A binder for this site on the DUF424 domain-containing protein from unclassified Candidatus Micrarchaeota faces a mixed chemical problem. Exposed backbone groups need hydrogen-bond partners once water is displaced, while the aliphatic and aromatic side chains beside them call for a close nonpolar fit. Our candidate is a nanobody. Its structures and binding outcomes all come from a prediction model, and none is measured.

Target sequence: MYAKLHEKDYKGFKRRVVAVCDAKLLGKIFESNGHVLDLKAYRSFYEGERVTVTRLGEMLEGIENVNLIGEKSIEAASKHIKVSLEKARIIGGVPHLQYYKL

Starting nanobody: QVQLQESGGGLVQPGGSLRLSCAASGSVSLILENGWYRQPPGKQREWVATISREGTLNYADSVKGRFAISRDNAKNTVYLQMNDLKPEDTAVYYCNAKEIPTTSWGQGTQVTVSS

Modelled complex:
């Protein structure tokens, strides 16, 4: 799986998001029921370093904002943070799950 | 996921006005941008207008000065005010909502400009 740390300044505060995606899904577009999951246009948002479950756990330390794409990515993240595949939304057979603290 | 429903389409004479609504339901807090698009008969869907989460407005050149996008956050509704309508504005109008990496589309509302 791929993971990427994003930092963005918002009104003087840094916001950090870890984006995680199953490697086989990158560059693909999935659609169902009027929803589009576009991993071609957003490839660079997810394509950072190739990670193991252990390395992902290190990247998730102190992170409260996550954007998870695919079954393997969600299952790997669930070993380190309180997320689950059962709470994921499905687009074109692809589970995805987003947590953001505002 | 965000669910979107357009309304307000119809038949109008050239020079007339119409206001489209895009009602959002579900989780709306992650929306970064709302947009209006249109598909003229026999053509590809084309961009019309967008409003960002921060309130930045952008318009296609063909509608500048005639169309106005707005948002009522209390009602979770985005509007498209269309003035000085022309026959070339005839299309199915779609709204969307963008969240990284997803886009959600409404089902569309027909606008017909004919005498």
């Amino acid at each position: 799986m791929y993971a990427k740390l994003h930092e963005k300044d918002y009104k003087g505060f840094k916001r950090r998001v870890v984006a995680v995606c199953d490697a086989k899904l990158l560059g693909k577009i999935f659609e169902s029921n009027g929803h589009v999951l576009d991993l071609k246009a957003y490839r660079s948002f997810y394509e950072g370093e190739r990670v193991t479950v252990t390395r992902l756990g290190e990247m998730l330390e102190g992170i409260e904002n996550v954007n998870l794409i695919g079954e393997k990515s969600i299952e790997a993240a669930s070993k380190h943070i309180k997320v689950s595949l059962e709470k994921a939304r499905i687009i074109g057979g692809v589970p995805h799950l987003q947590y953001y603290k505002l | 996921q965000v669910q979107l429903q357009e309304s307000g389409g119809g038949l109008v004479q050239p020079g007339g006005s119409l206001r489209l609504s895009c009602a959002a339901s579900g989780s709306v807090s992650l929306i970064l941008e709302n947009g209006w698009y249109r598909q003229p008969p026999g053509k590809q869907r084309e961009w019309v207008a967008t409003i960002s989460r921060e309130g930045t407005l952008n318009y296609a050149d063909s509608v500048k000065g005639r169309f106005a996008i707005s948002r009522d956050n209390a009602k979770n509704t985005v509007y498209l005010q269309m003035n000085d309508l022309k026959p070339e504005d005839t299309a199915v109008y779609y709204c969307n909502a963008k969240e990284i990496p997803t886009t959600s589309w409404g089902q569309g509302t027909q606008v017909t400009v004919s005498s």

Numbering is sequential along each chain. Initially, the binder's CDR3 runs along a target strand, with Pro101, Thr103 and framework Trp105 making backbone hydrogen bonds to target Asp38, Val36 and Gly34. Each variant is built on, and compared with, the best design so far, called the template.

Ser29Glu/Pro101Tyr leaves the nanobody a much weaker predicted binder. In CDR1, Ser29 only grazes target Leu102, whereas Pro101 nestles among target Leu37, Leu39, Tyr42, Tyr46 and Ile69. The variant has no reliable bound structure. Tyrosine may overfill this pocket, although the pair cannot separate the two mutations.

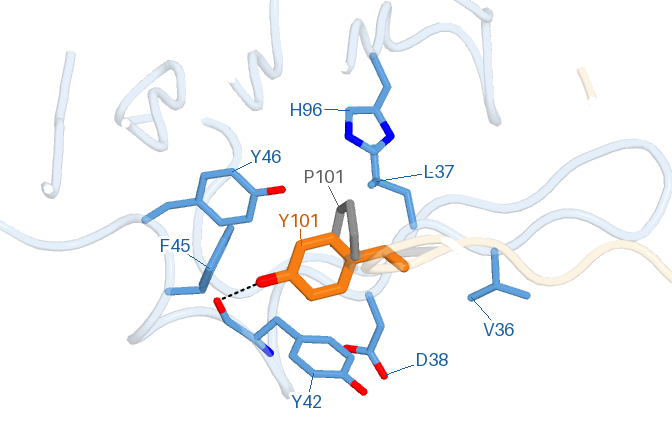
Pro101Tyr, with the old side chain gray, the new one orange, and target residues including Leu37, Tyr42 and Tyr46 blue. Here and below, any dashes link polar atoms that lie close in one sampled model; the text follows the consensus of the predictions, so the two can differ.

With Thr103Asp/Ser104Asp in place, the target is predicted to be engaged far worse than by the template. In CDR3, Thr103 pairs with target Val36 and Ser104 hydrogen-bonds to target His35, but the variant cannot be placed with confidence. Adjacent aspartates repel each other and favor strands poorly, which may undo the pairing.

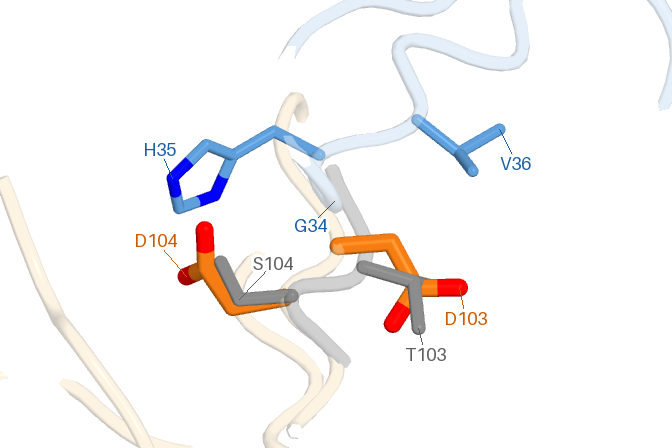
Thr103Asp/Ser104Asp laid onto the template's pose, beside target Gly34, His35 and Val36.

For Leu30Phe, the model expects binding to hold. This CDR1 leucine rests against target Tyr100, and phenylalanine also reaches target Gln98 and Tyr99. Nearby, binder Glu99 gains a hydrogen bond to target Gln98 while binder Ile100 loses one. The wider contact brings no clear benefit, so the template stays.

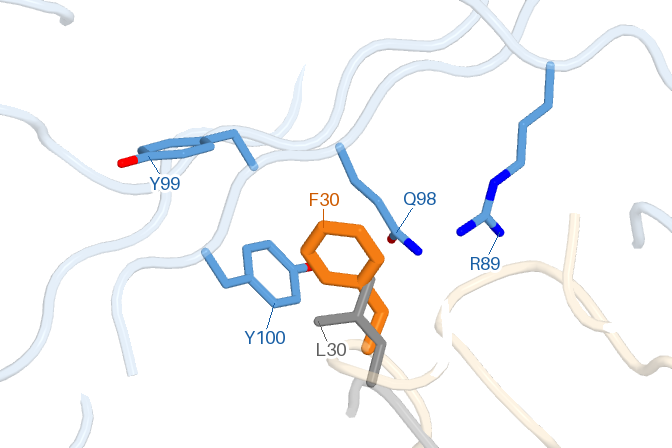
Leu30Phe beside target Gln98, Tyr99 and Tyr100.

In terms of predicted binding, Leu32Asp/Thr102Ile makes the binder superior to the template. Position 32 in CDR1 has no lasting target contact before or after. In CDR3, Thr102 lies against target Leu37 and Ile91, while isoleucine meets Ile91 and His96. Trading a hydroxyl for hydrocarbon plausibly suits this patch, though neither mutation is tested alone. Both enter the new template.

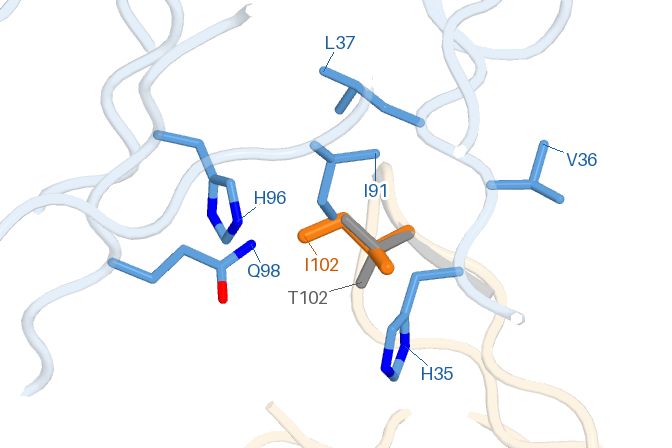
Thr102Ile among target Leu37, Ile91 and His96.

The Lys98Glu/Thr103Ile variant is predicted to be far less able to bind the target. In the template, CDR3 Lys98 just brushes target Tyr42, and Thr103 bonds to target Val36 through its backbone. No dependable pose emerges, and those contacts do not explain why.

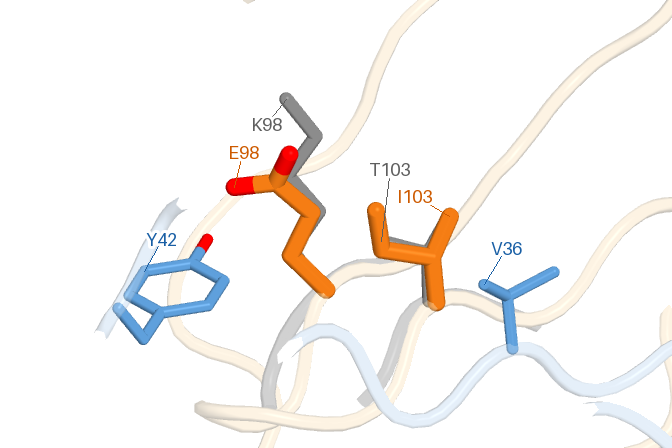
Lys98Glu/Thr103Ile with target Val36 and Tyr42.

Pro101Gly/Ser104Lys yields a much weaker binder in the model, with no trustworthy placement. Glycine removes the ring that fills the pocket by target Tyr46 and loosens the backbone, while lysine replaces the small hydroxyl group bonded to target His35. Either could be responsible.

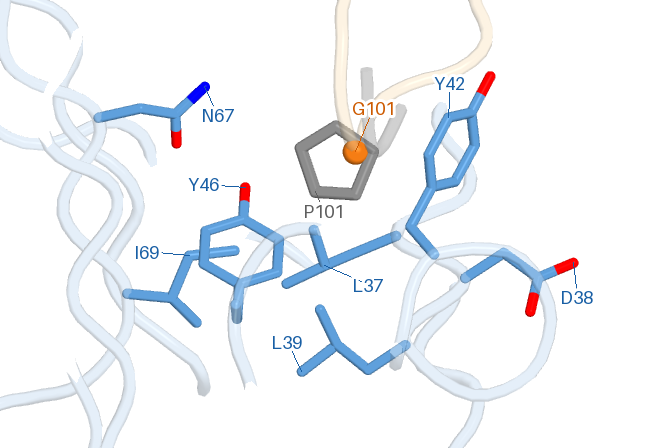
Pro101Gly among target Leu37, Leu39, Tyr42 and Tyr46.

With Asn58Lys in place, the target is expected to be engaged about as well as by the template. Neither side chain at this CDR2 position stays in touch with the target, which probably explains why the added charge matters little. The template keeps Asn58.

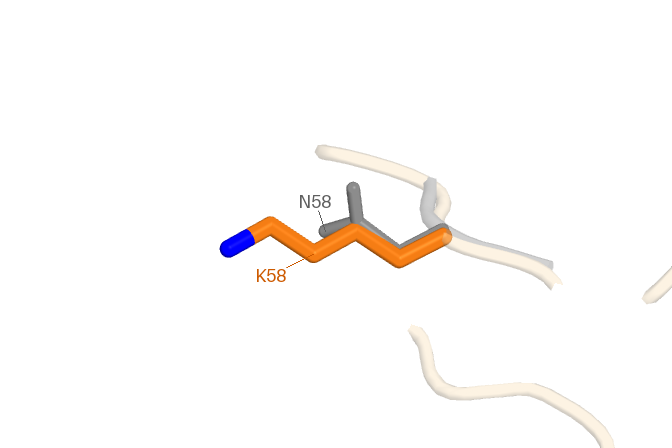
Asn58Lys, with no target residue near enough to draw.

For Leu30Asn/Pro101Glu, the model expects binding to stay about level. Asn30 still lies against target Tyr100. Glu101 keeps the backbone bond to target Asp38, loses contact with Leu39 and Ile69, and hydrogen-bonds to target Tyr46, Asn67 and Gln98. The pocket thus offers polar partners, which may repay the lost packing and the cost of burying a carboxylate. The template is unchanged.

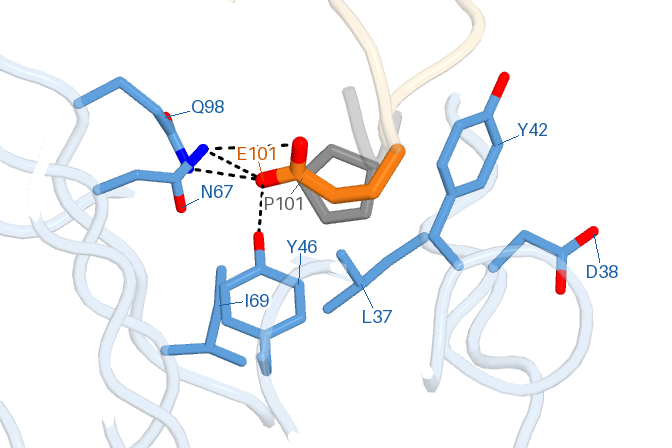
Pro101Glu among target Tyr46, Asn67 and Gln98.

As modelled, Ile102Ala/Ser104Arg makes the binder far inferior to the template. Alanine gives up most of the side chain that meets target Ile91 and His96, and arginine brings bulk and charge next to target His35. Without a credible pose, the blame cannot be divided.

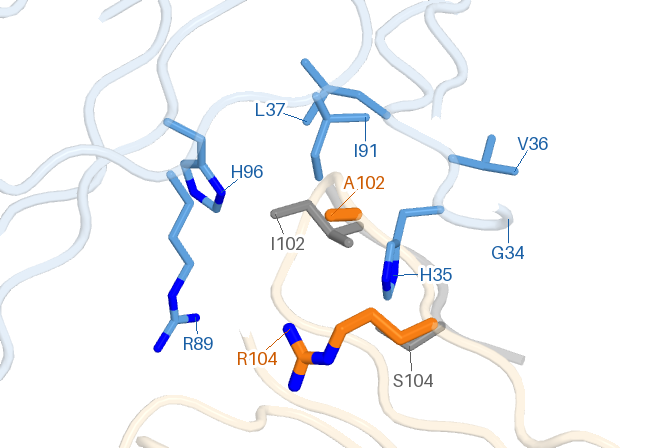
Ile102Ala/Ser104Arg near target His35, Ile91 and His96.

The Pro101Ile variant is computed to be much less able to bind. Proline's snug fit between target Leu37, Tyr42 and Tyr46 gives way to an uncertain placement. Being hydrophobic is evidently insufficient here: isoleucine branches next to the backbone and may be the wrong shape for the pocket.

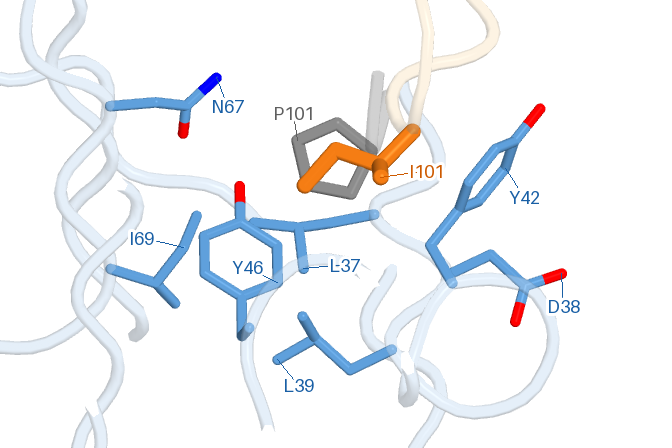
Pro101Ile among target Leu37, Tyr42, Tyr46 and Ile69.

Pro101Ile/Ile102Thr leaves the nanobody a far weaker predicted binder. It alters the pocket residue and returns its neighbor, which meets target Ile91 and His96, to threonine. The pose is again unreliable, so a smaller neighbor does not rescue Ile101.

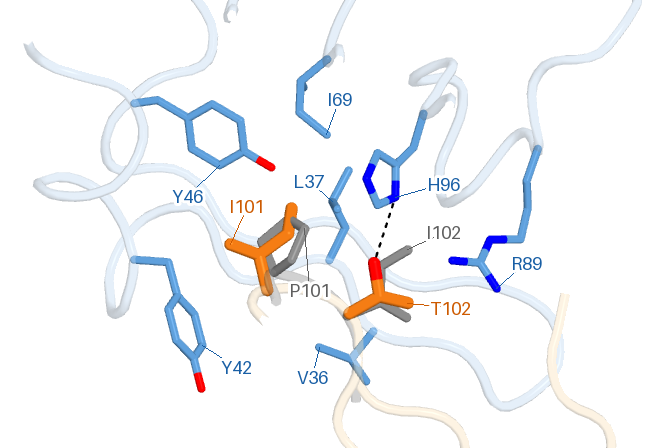
Pro101Ile/Ile102Thr near target Leu37, Tyr46 and His96.

With Ser104Gly in place, modelled engagement of the target is far worse than with the template. The hydrogen bond from the serine to target His35 disappears, and glycine merely skims Gly34 and His35. New contacts to that histidine from binder Val2 and Ile102 do not compensate. Both the missing hydroxyl and a floppier backbone may contribute.

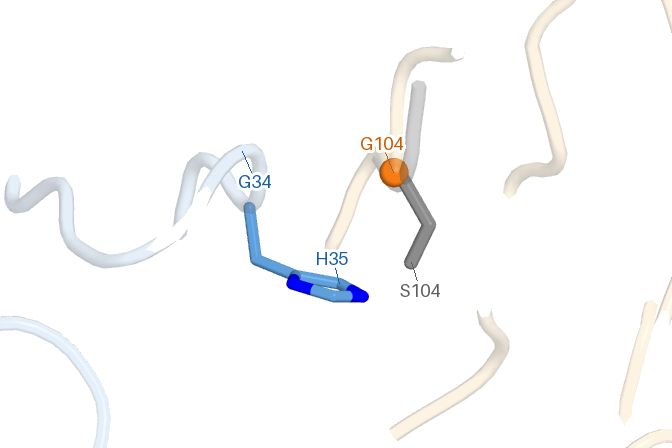
Ser104Gly beside target Gly34 and His35.

For Pro101Tyr, the model expects binding to fall steeply. No convincing pose replaces proline's packing against target Leu37, Tyr42 and Tyr46. Tyrosine therefore does this damage without Ser29Glu, probably because its ring is too large for the pocket.

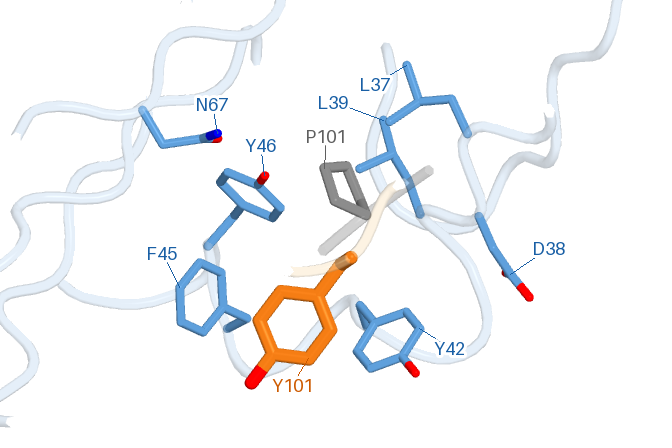
Pro101Tyr among target Leu37, Tyr42, Phe45 and Tyr46.

In predicted binding, Thr103Ile/Ser104Ala makes the binder inferior to the template. Ile103 preserves the backbone bond to target Val36, while Ala104 touches target His35 without serine's hydrogen bond. Either lost hydroxyl could matter. Because the pose survives with Ile103, Lys98Glu may have contributed to the earlier collapse.

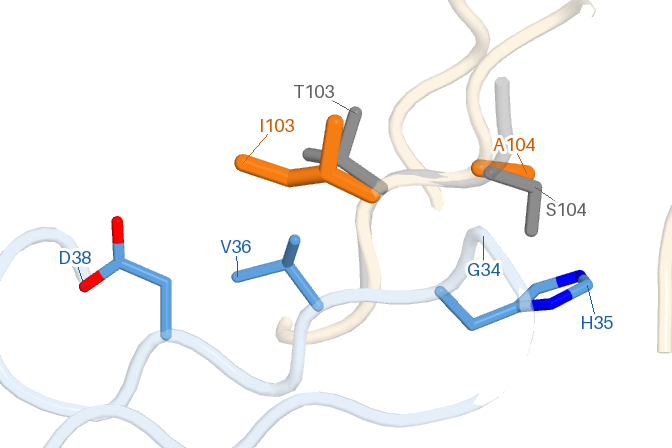
Thr103Ile/Ser104Ala beside target Gly34, His35 and Val36.

The Thr103Ser variant is expected to be less able to bind the target. The backbone bond to target Val36 persists, so the contacts offer no explanation. One possibility is that threonine, which favors strands more than serine does, helps hold this segment extended.

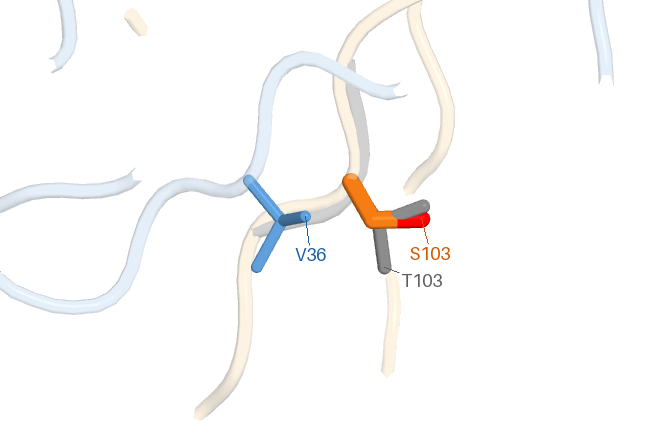
Thr103Ser beside target Val36.

Leu30Gly leaves the nanobody about as good a binder in the prediction. Leucine's contact with target Tyr100 all but vanishes, suggesting that this CDR1 side chain contributes little. The template retains Leu30.

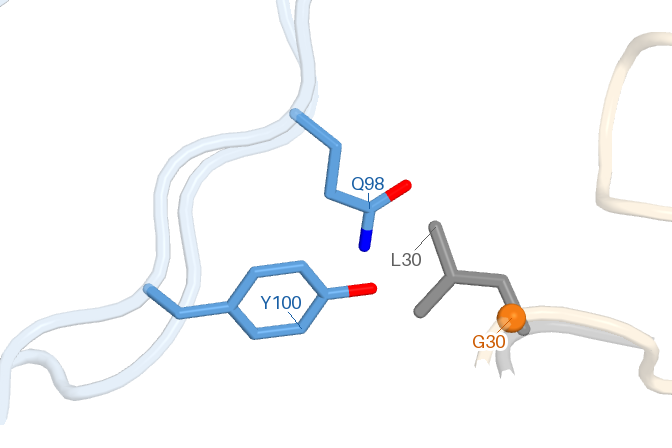
Leu30Gly near target Gln98 and Tyr100.

With Leu30Ile/Ile102Thr in place, the target is predicted to be engaged worse than by the template. Ile30 still meets target Tyr100, while Thr102 exchanges target His96 for Leu37 and keeps Ile91. Since position 30 tolerates very different residues, losing Ile102 is the likelier cause.

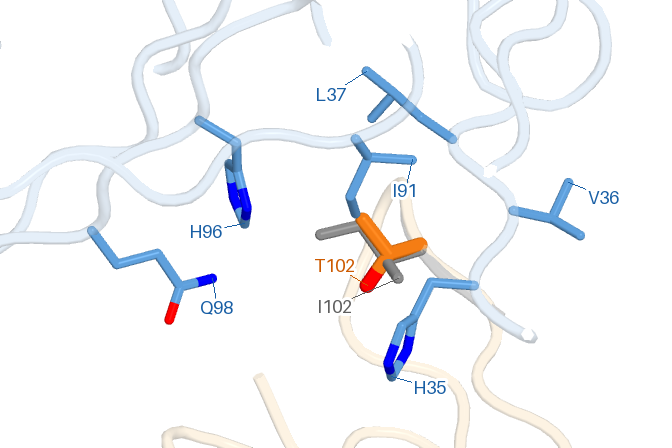
Ile102Thr among target Leu37, Ile91 and His96.

For Ser27Gly/Ser104Asp, the model expects binding to fall. In CDR1, Gly27 loses serine's faint contact with target Arg89. Asp104 keeps a hydrogen bond to target His35 and adds a salt bridge to that arginine. An extra salt bridge need not pay: stripping water from aspartate may cost more, or glycine may loosen CDR1.

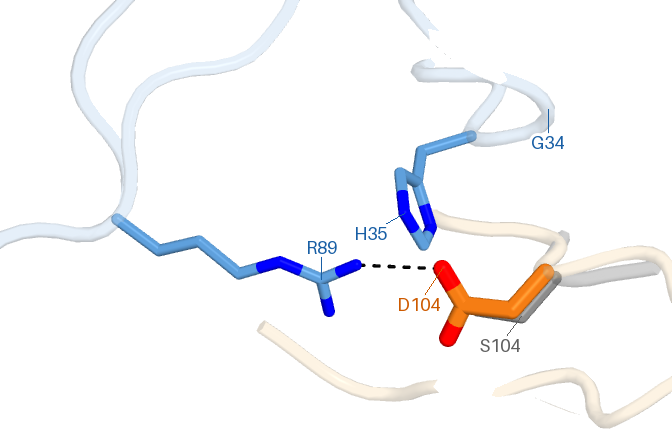
Ser104Asp with target Gly34, His35 and Arg89.

In terms of computed binding, Glu99Ala makes the binder superior to the template. This CDR3 glutamate scarcely reaches target Gln98, and alanine makes no persistent contact, but binder Ile102 now also rests against target Leu37. Removing a charge with no good partner at the interface may let the loop settle more favorably. The mutation is kept.

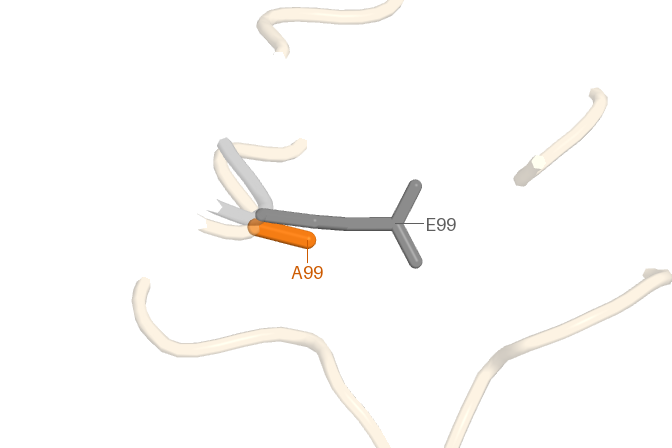
Glu99Ala, with no target residue near enough to draw.

The best design overall is Leu32Asp/Glu99Ala/Thr102Ile, which has a confidently modelled interface and is predicted to bind far better than the starting nanobody.

Final sequence: QVQLQESGGGLVQPGGSLRLSCAASGSVSLIDENGWYRQPPGKQREWVATISREGTLNYADSVKGRFAISRDNAKNTVYLQMNDLKPEDTAVYYCNAKAIPITSWGQGTQVTVSS

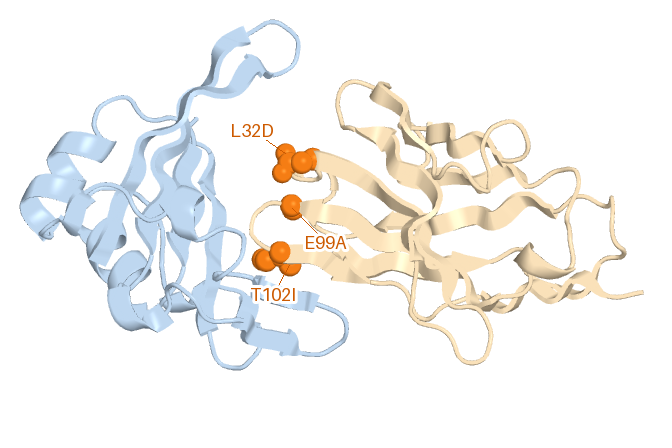
The whole final complex, with the target pale blue, the binder pale orange and the side chains of Leu32Asp/Glu99Ala/Thr102Ile as orange spheres.

The predictions favor a binder whose backbone at positions 101, 103 and 105 pairs with target Asp38, Val36 and Gly34. Binder Ile100, never varied, covers target Tyr42 and Phe45. Position 101 suits a compact proline, although a hydrogen-bonding glutamate does about as well alongside Leu30Asn. Position 102 appears to prefer nonpolar isoleucine against target Leu37, Ile91 and His96. Position 103 does best with threonine, and 104 with a small serine that bonds to target His35. Alanine is favored over glutamate at 99, while positions 30 and 58 tolerate change. The predictions argue against tyrosine or isoleucine at 101, serine at 103 and glycine at 104 and, on the evidence of paired mutations only, against a charged residue at 104.